Interviewer: A tyrosine sits beside a lysine on one helix of our target, a single-stranded DNA-binding protein from unclassified Pelagibacteraceae. The target reads: MAGSVNKVILLGNLGKDPDIRATTAGSRLASFSIATSTKYRNKDTQQLEDKTEWHRVVVFNDKLADICEKYLRKGSKIYIEGQLQTRKWTDNNGVDKYTTEVVIPNYSGVLTMLDTRSQSSVSDENNSNQLDSAADEAMGGSETSTAEQLDDDIPF

The starting minibinder, 94 residues long, reads: GLSPEEEARRRAAFAEQAELNRQMAELADRAEALLDAGDRAGVRATLDQLGTLVRQAQRLFLNNIEFFRQDRSAMREHNEGVYRYREIDERLNQ

Predicted complex (target, then binder):
Amino acid sequence: MAGSVNKVILLGNLGKDPDIRATTAGSRLASFSIATSTKYRNKDTQQLEDKTEWHRVVVFNDKLADICEKYLRKGSKIYIEGQLQTRKWTDNNGVDKYTTEVVIPNYSGVLTMLDTRSQSSVSDENNSNQLDSAADEAMGGSETSTAEQLDDDIPF
Amino acid sequence: GLSPEEEARRRAAFAEQAELNRQMAELADRAEALLDAGDRAGVRATLDQLGTLVRQAQRLFLNNIEFFRQDRSAMREHNEGVYRYREIDERLNQ
Repeated sequence: MAGSVNKVILLGNLGKDPDIRATTAGSRLASFSIATSTKYRNKDTQQLEDKTEWHRVVVFNDKLADICEKYLRKGSKIYIEGQLQTRKWTDNNGVDKYTTEVVIPNYSGVLTMLDTRSQSSVSDENNSNQLDSAADEAMGGSETSTAEQLDDDIPF
Repeated sequence: GLSPEEEARRRAAFAEQAELNRQMAELADRAEALLDAGDRAGVRATLDQLGTLVRQAQRLFLNNIEFFRQDRSAMREHNEGVYRYREIDERLNQ
């Protein structure tokens, strides 16, 4: 058995509606960002402040991707288990870039929807549009190959 | 290692999940049958009851996540209940 662990657990809210793609093989994937927040005490002000981190998530399971498309919206609260994967891509200037994502794989990943009141009435989904723009970066020119890059190169 | 008190809380959480899953399945079966029969008012009433249980199941899961995340069957059953509710709701609203 392998002598390593690569497991990520996230519980948080979507920053924007999921982006759904089809691969050339006809499989589907979903991508989105999850916000997680922690509180810390600022030593200078002694007030509790929030620190929010954004995590890029890619879902490589067809059935879960369909669920993401149908039921997840900006602000949806979810629990996921996945793994870190870093992919390499080249920007328009020819510069190599690296993006680290949490990948929900086909067989061992978990995605669980955790309710908000908006599930029974969706009238407030339009109000949370400000959270996603800064943390949800473009995939670059290699998006058509994103679904296949679970076989990423060695990171350097 | 769980303490006896922690183990009792774990057992109670799983027992509550099992009962919620049973009740949710019964309501979902009923709602689907009413959809097939064209009784949309009956579906709405049943779906409202089911939605209440789904929200209870989601709160139970969130409040006991340290126990449930270690049991893939419990996680799968939770997801299936939530997805089934959403599918019925979507069918009703079309």

How do they meet?

Designer: The binder's second helix lies against target Leu11, Tyr79 and the loop at Leu114. Its third runs along the strand around Thr112 to that helical pair, Lys70 and Tyr71. All structures and binding effects here come from a model, not from measurement.

Interviewer: What do R69V and R86Y do to the binder?

Designer: Predicted binding is stronger, making this the current lead. On the second helix, Val69 rests on target Tyr79, whereas arginine touched Ile9. On the third, Tyr86 keeps arginine's contacts with target Tyr71 and Met113 and adds hydrogen bonds to Tyr71 and the Asp115 backbone. Binder Arg72 also gains a salt bridge to Glu81. Either swap could be responsible.

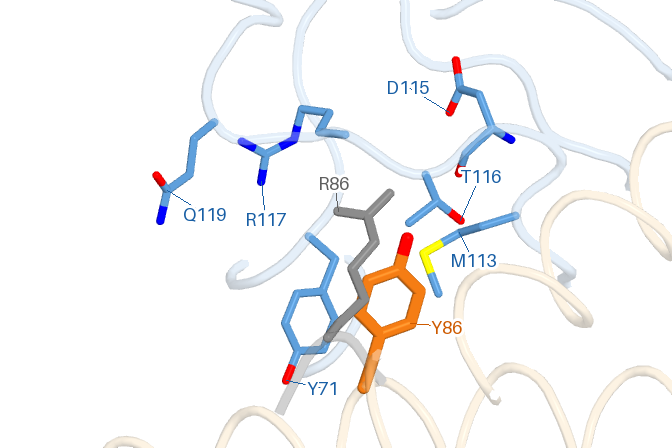
R86Y near target Tyr71, Met113 and Asp115, with the old side chain gray, the new one orange and target residues blue. These views use one predicted model apiece and draw its polar contacts as dashes; the discussion ignores those that don't recur across predictions.

Interviewer: And H78N, Y83F and E90R, on the third helix?

Designer: Computed binding goes down. Position 78 only grazes target Thr112 either way. Phe83 lacks the hydroxyl that bonded to the target's Leu111 backbone, and Arg90 replaces a salt bridge to Lys70 with a like charge, a plausible cost.

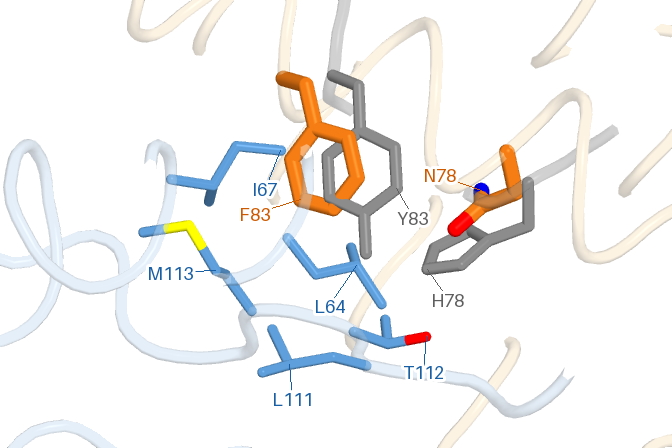
Y83F and H78N beside target Leu64, Ile67, Leu111 and Thr112.

Interviewer: What about L62D with E90M?

Designer: The calculation disfavors them. Asp62 forms a salt bridge with target Lys77 but gives up leucine's packing on Leu11 and Leu114. Met90 touches Lys70 without glutamate's polar bonds. The new charge pair apparently cannot cover those losses.

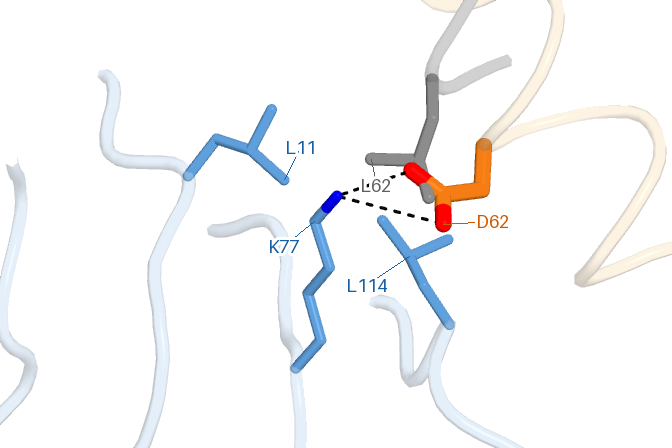
L62D among target Leu11, Lys77 and Leu114.

Interviewer: How do F61W and Y85Q fare?

Designer: Predicted affinity falls sharply, and the model cannot place the binder reliably. In the current lead, Phe61 sits against target Tyr79 and Leu114, while Tyr85 merely brushes Thr116. Tryptophan may be too large.

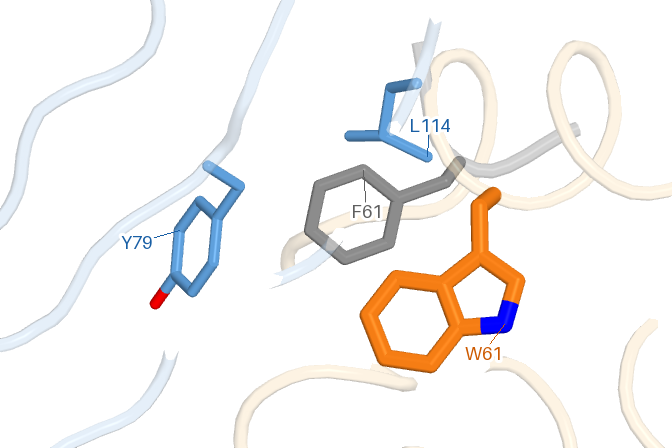
F61W with target Tyr79 and Leu114.

Interviewer: Take Q58L, V69W and Y86F.

Designer: This design is expected to be a much weaker binder, with no dependable pose. Leucine cannot make Gln58's hydrogen bonds to target Met113 and Thr116, tryptophan puts bulk where Val69 met Tyr79, and Phe86 lacks tyrosine's hydroxyl. Their effects cannot be separated.

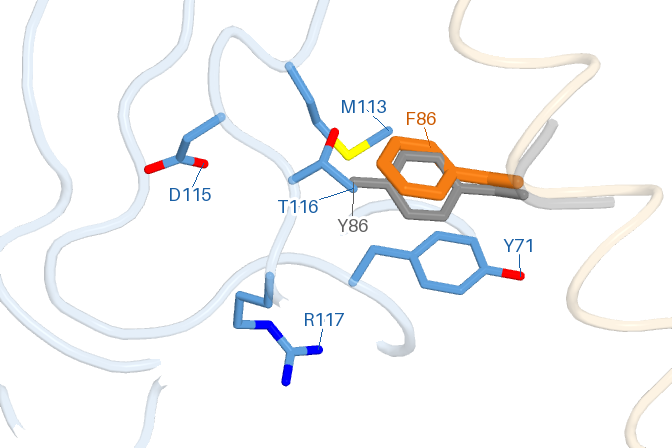
Y86F, laid onto the earlier pose, near target Tyr71, Met113 and Asp115.

Interviewer: What happens with R55S, M75Q and Y86T?

Designer: Predicted binding is weaker. Ser55 touches target Thr116 as arginine did. Gln75 trades packing on Tyr79 and Val110 for a hydrogen bond to Glu81, and the short Thr86 reaches Tyr71 but loses Met113 and Asp115. Reduced nonpolar coverage may explain it.

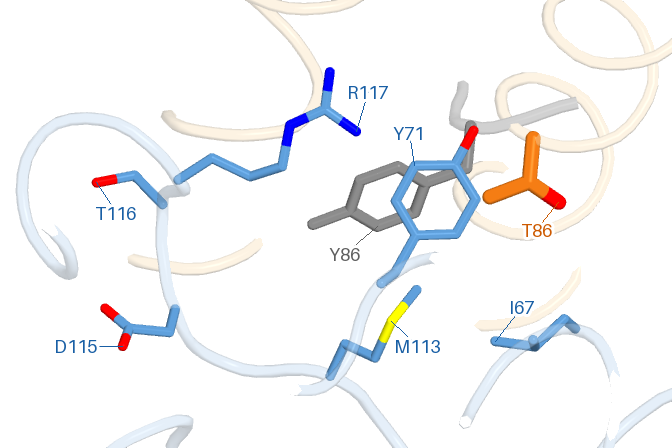
Y86T near target Tyr71, Met113 and Asp115.

Interviewer: And N79S, D89L and E90I?

Designer: Predicted affinity rises greatly, and this becomes the current lead. Asp89 had no lasting partner, but Leu89 lies on target Tyr71. Ile90 gives up glutamate's salt bridge and packs against Ile67, Lys70 and Tyr71. The binder's Ser79 loses asparagine's hydrogen bond to Thr112, and its Tyr83 loses the one to Leu111. Covering the target helix with nonpolar side chains seems to outweigh those bonds, though no swap is isolated.

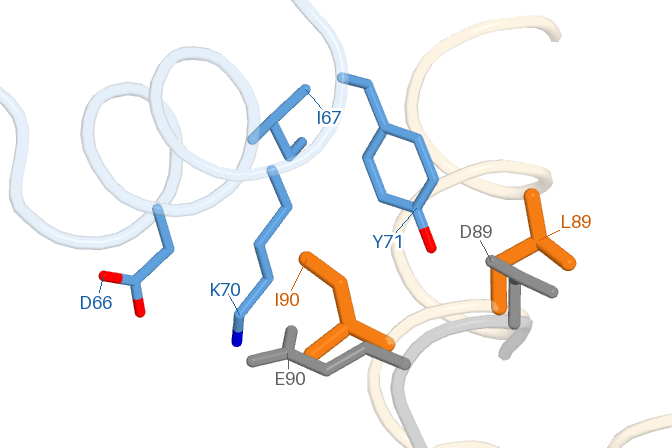
E90I and D89L by target Ile67, Lys70 and Tyr71, with the old binder laid onto the new pose.

Interviewer: From there, what do F61L, L62F and Y86I do?

Designer: Computed binding drops, and the binder docks differently. Leu61 only skims the target, Phe62 moves from Leu11 and Leu114 to Leu64 and Ile67, and Ile86 leaves the target helix for Leu11 and Tyr79. All three are hydrophobic, so shape probably matters too.

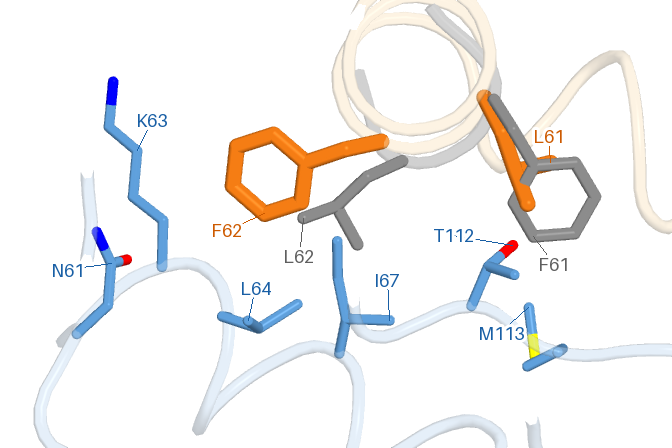
L62F and F61L near target Leu64, Ile67, Thr112 and Met113, with the old binder laid onto the new pose.

Interviewer: What about L62Q and S79M?

Designer: They are strongly disfavored by the calculation. The polar Gln62 keeps target Leu114 but loses Leu11, again uncovering a nonpolar spot. Met79 presses on Val110, which serine scarcely reached. Binder Arg55 also comes near the like-charged Arg117.

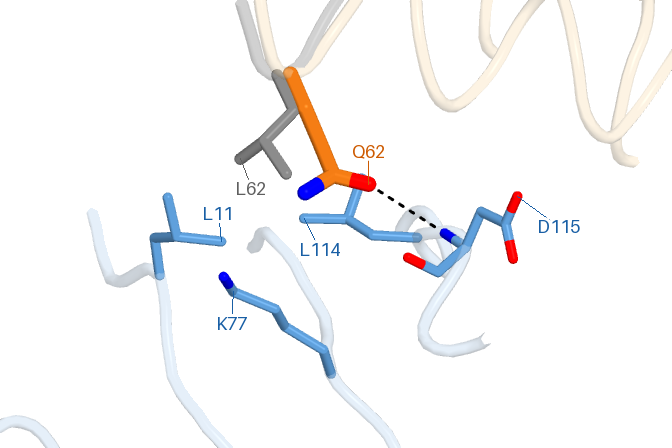
L62Q with target Leu11, Lys77 and Leu114.

Interviewer: And I65L with I90E?

Designer: Predicted binding is far weaker. Position 65 stays on target Tyr79. Glu90 recovers the Lys70 salt bridge but loses isoleucine's contacts with Ile67 and Tyr71. That suggests packing counts for more than charge here, although Leu65 may contribute.

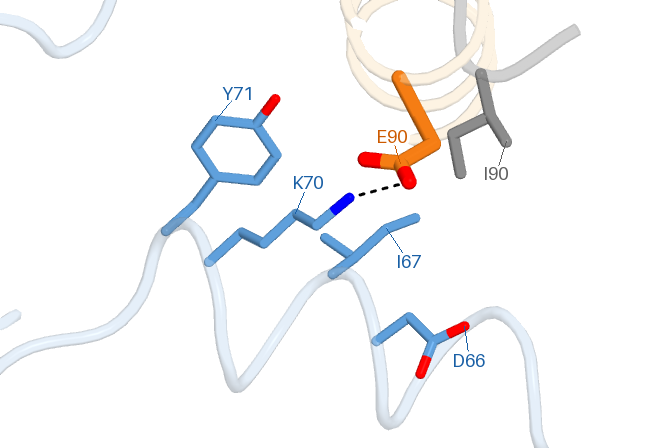
I90E beside target Ile67, Lys70 and Tyr71.

Interviewer: How do F61T and Y83W compare with the current lead?

Designer: Computed binding goes down steeply. Thr61 retains only target Leu114, where phenylalanine also spanned Tyr79 and Thr112. Trp83 meets Leu64 and Ile67 just as tyrosine did, so the missing ring at 61 is the more visible loss.

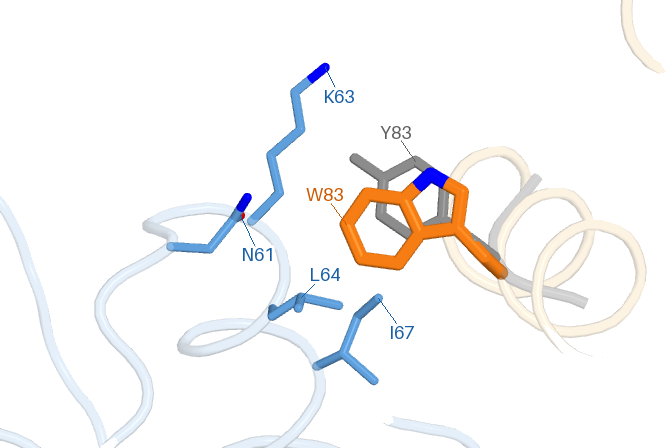
Y83W near target Leu64 and Ile67.

Interviewer: Consider Q58M, R72Q and M75R.

Designer: Predicted affinity falls a long way, and the binder shifts. Met58 cannot make glutamine's hydrogen bonds to the backbone of target Met113 and Asp115. Gln72 loses the Glu81 salt bridge. Arg75 takes it over, but leaves Val110 and sits near the positive Lys7.

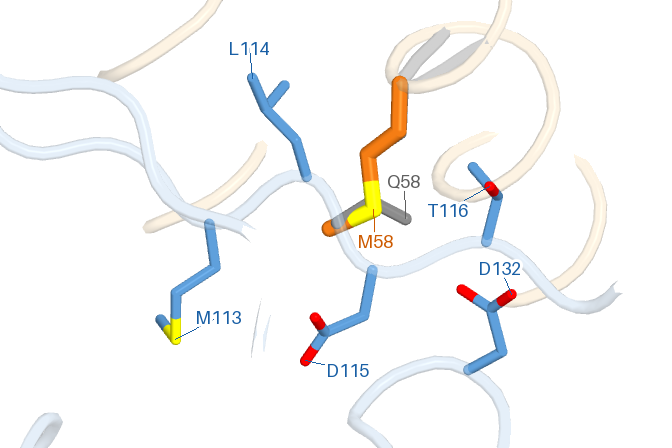
Q58M by target Met113, Leu114 and Asp115, with the old binder laid onto the new pose.

Interviewer: What do R10M, Q56R and I65V change?

Designer: Computed binding is essentially unchanged, so the current lead stays. Binder positions 10 and 56 have no lasting target contact before or after, and Val65 still reaches target Tyr79.

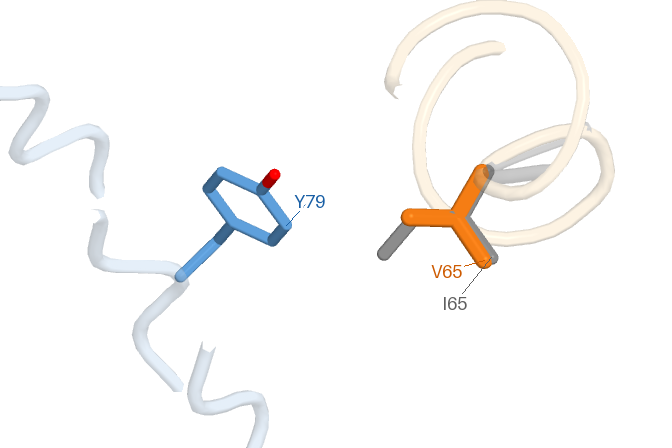
I65V against target Tyr79, with the old binder laid onto the new pose.

Interviewer: And F61W with L89M?

Designer: A much weaker binder is expected, and no reliable pose emerges. Phe61's fit among target Tyr79, Thr112 and Leu114 is at stake, as is Leu89's on Tyr71. Both designs with Trp61 lose their pose, which points toward crowding, though neither tests it alone.

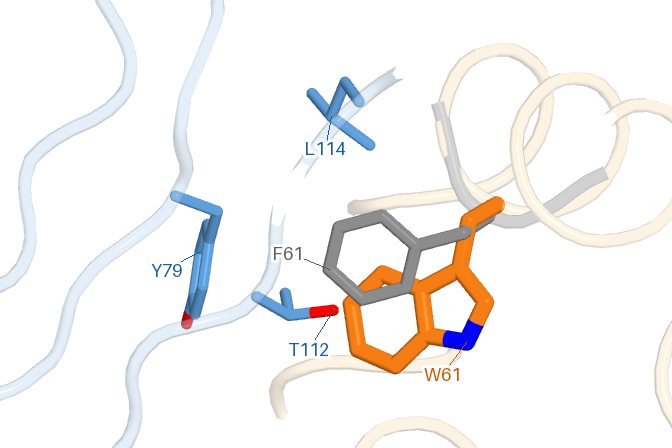
F61W, laid onto the earlier pose, among target Tyr79, Thr112 and Leu114.

Interviewer: What about R55E and V82W?

Designer: The calculation heavily disfavors them and leaves the placement uncertain. Arg55 paired with target Asp115, which glutamate would repel. Val82 lightly touched Thr112 and Met113, but light contact need not mean room for tryptophan.

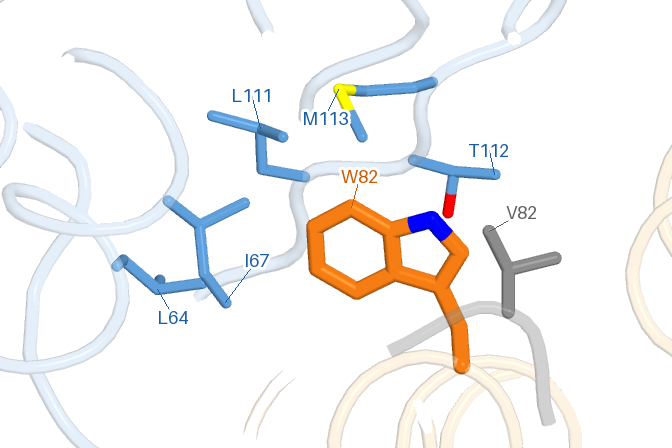
V82W near target Leu111, Thr112 and Met113.

Interviewer: And R72N with S79Y?

Designer: Predicted binding is much weaker, without a trustworthy pose. Asparagine cannot supply Arg72's salt bridge to target Glu81. Tyrosine replaces a small serine facing Val110 and Thr112 and, like methionine there, may be too bulky.

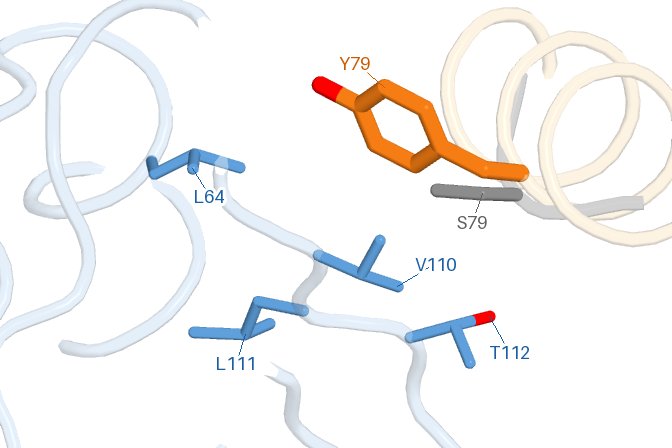
S79Y, laid onto the earlier pose, near target Val110 and Thr112.

Interviewer: Which design comes out best overall?

Designer: The one carrying R69V, N79S, R86Y, D89L and E90I. Its modelled interface is confident, and its predicted binding is far stronger than the start's. It reads: GLSPEEEARRRAAFAEQAELNRQMAELADRAEALLDAGDRAGVRATLDQLGTLVRQAQRLFLNNIEFFVQDRSAMREHSEGVYRYYEILIRLNQ

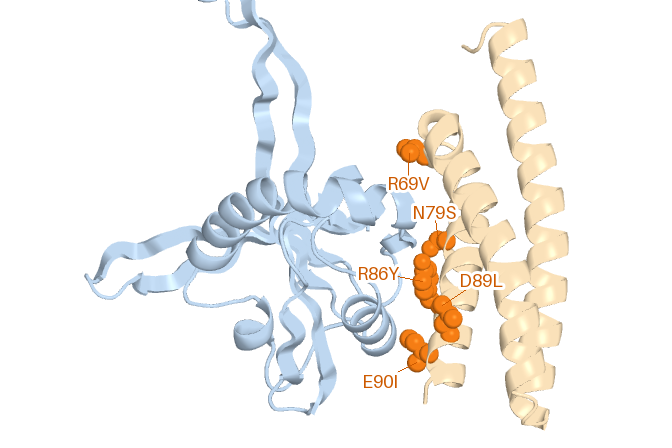
The final complex, with the target pale blue, the binder pale orange and side chains that differ from the start as orange spheres.

Interviewer: So what does this target want from a binder?

Designer: The predictions favor well-fitted nonpolar coverage of two patches. On the target helix carrying Leu64, Ile67 and Tyr71, that means the binder's Tyr83, Tyr86, Leu89 and Ile90. Across target Leu11, Tyr79, Val110 and Leu114, it means Phe61, Leu62, Met75, isoleucine or valine at 65, and valine at 69. The favored polar anchors are binder Gln58 on the backbone of Met113 and Asp115, Arg55 opposite Asp115, and Arg72 opposite Glu81.

Since every design combines swaps, the cautions are inferences. Avoid tryptophan or smaller residues at binder position 61, bulk at 69, 79 and 82, and polar side chains at 62, and avoid giving up packing at 90 for a salt bridge.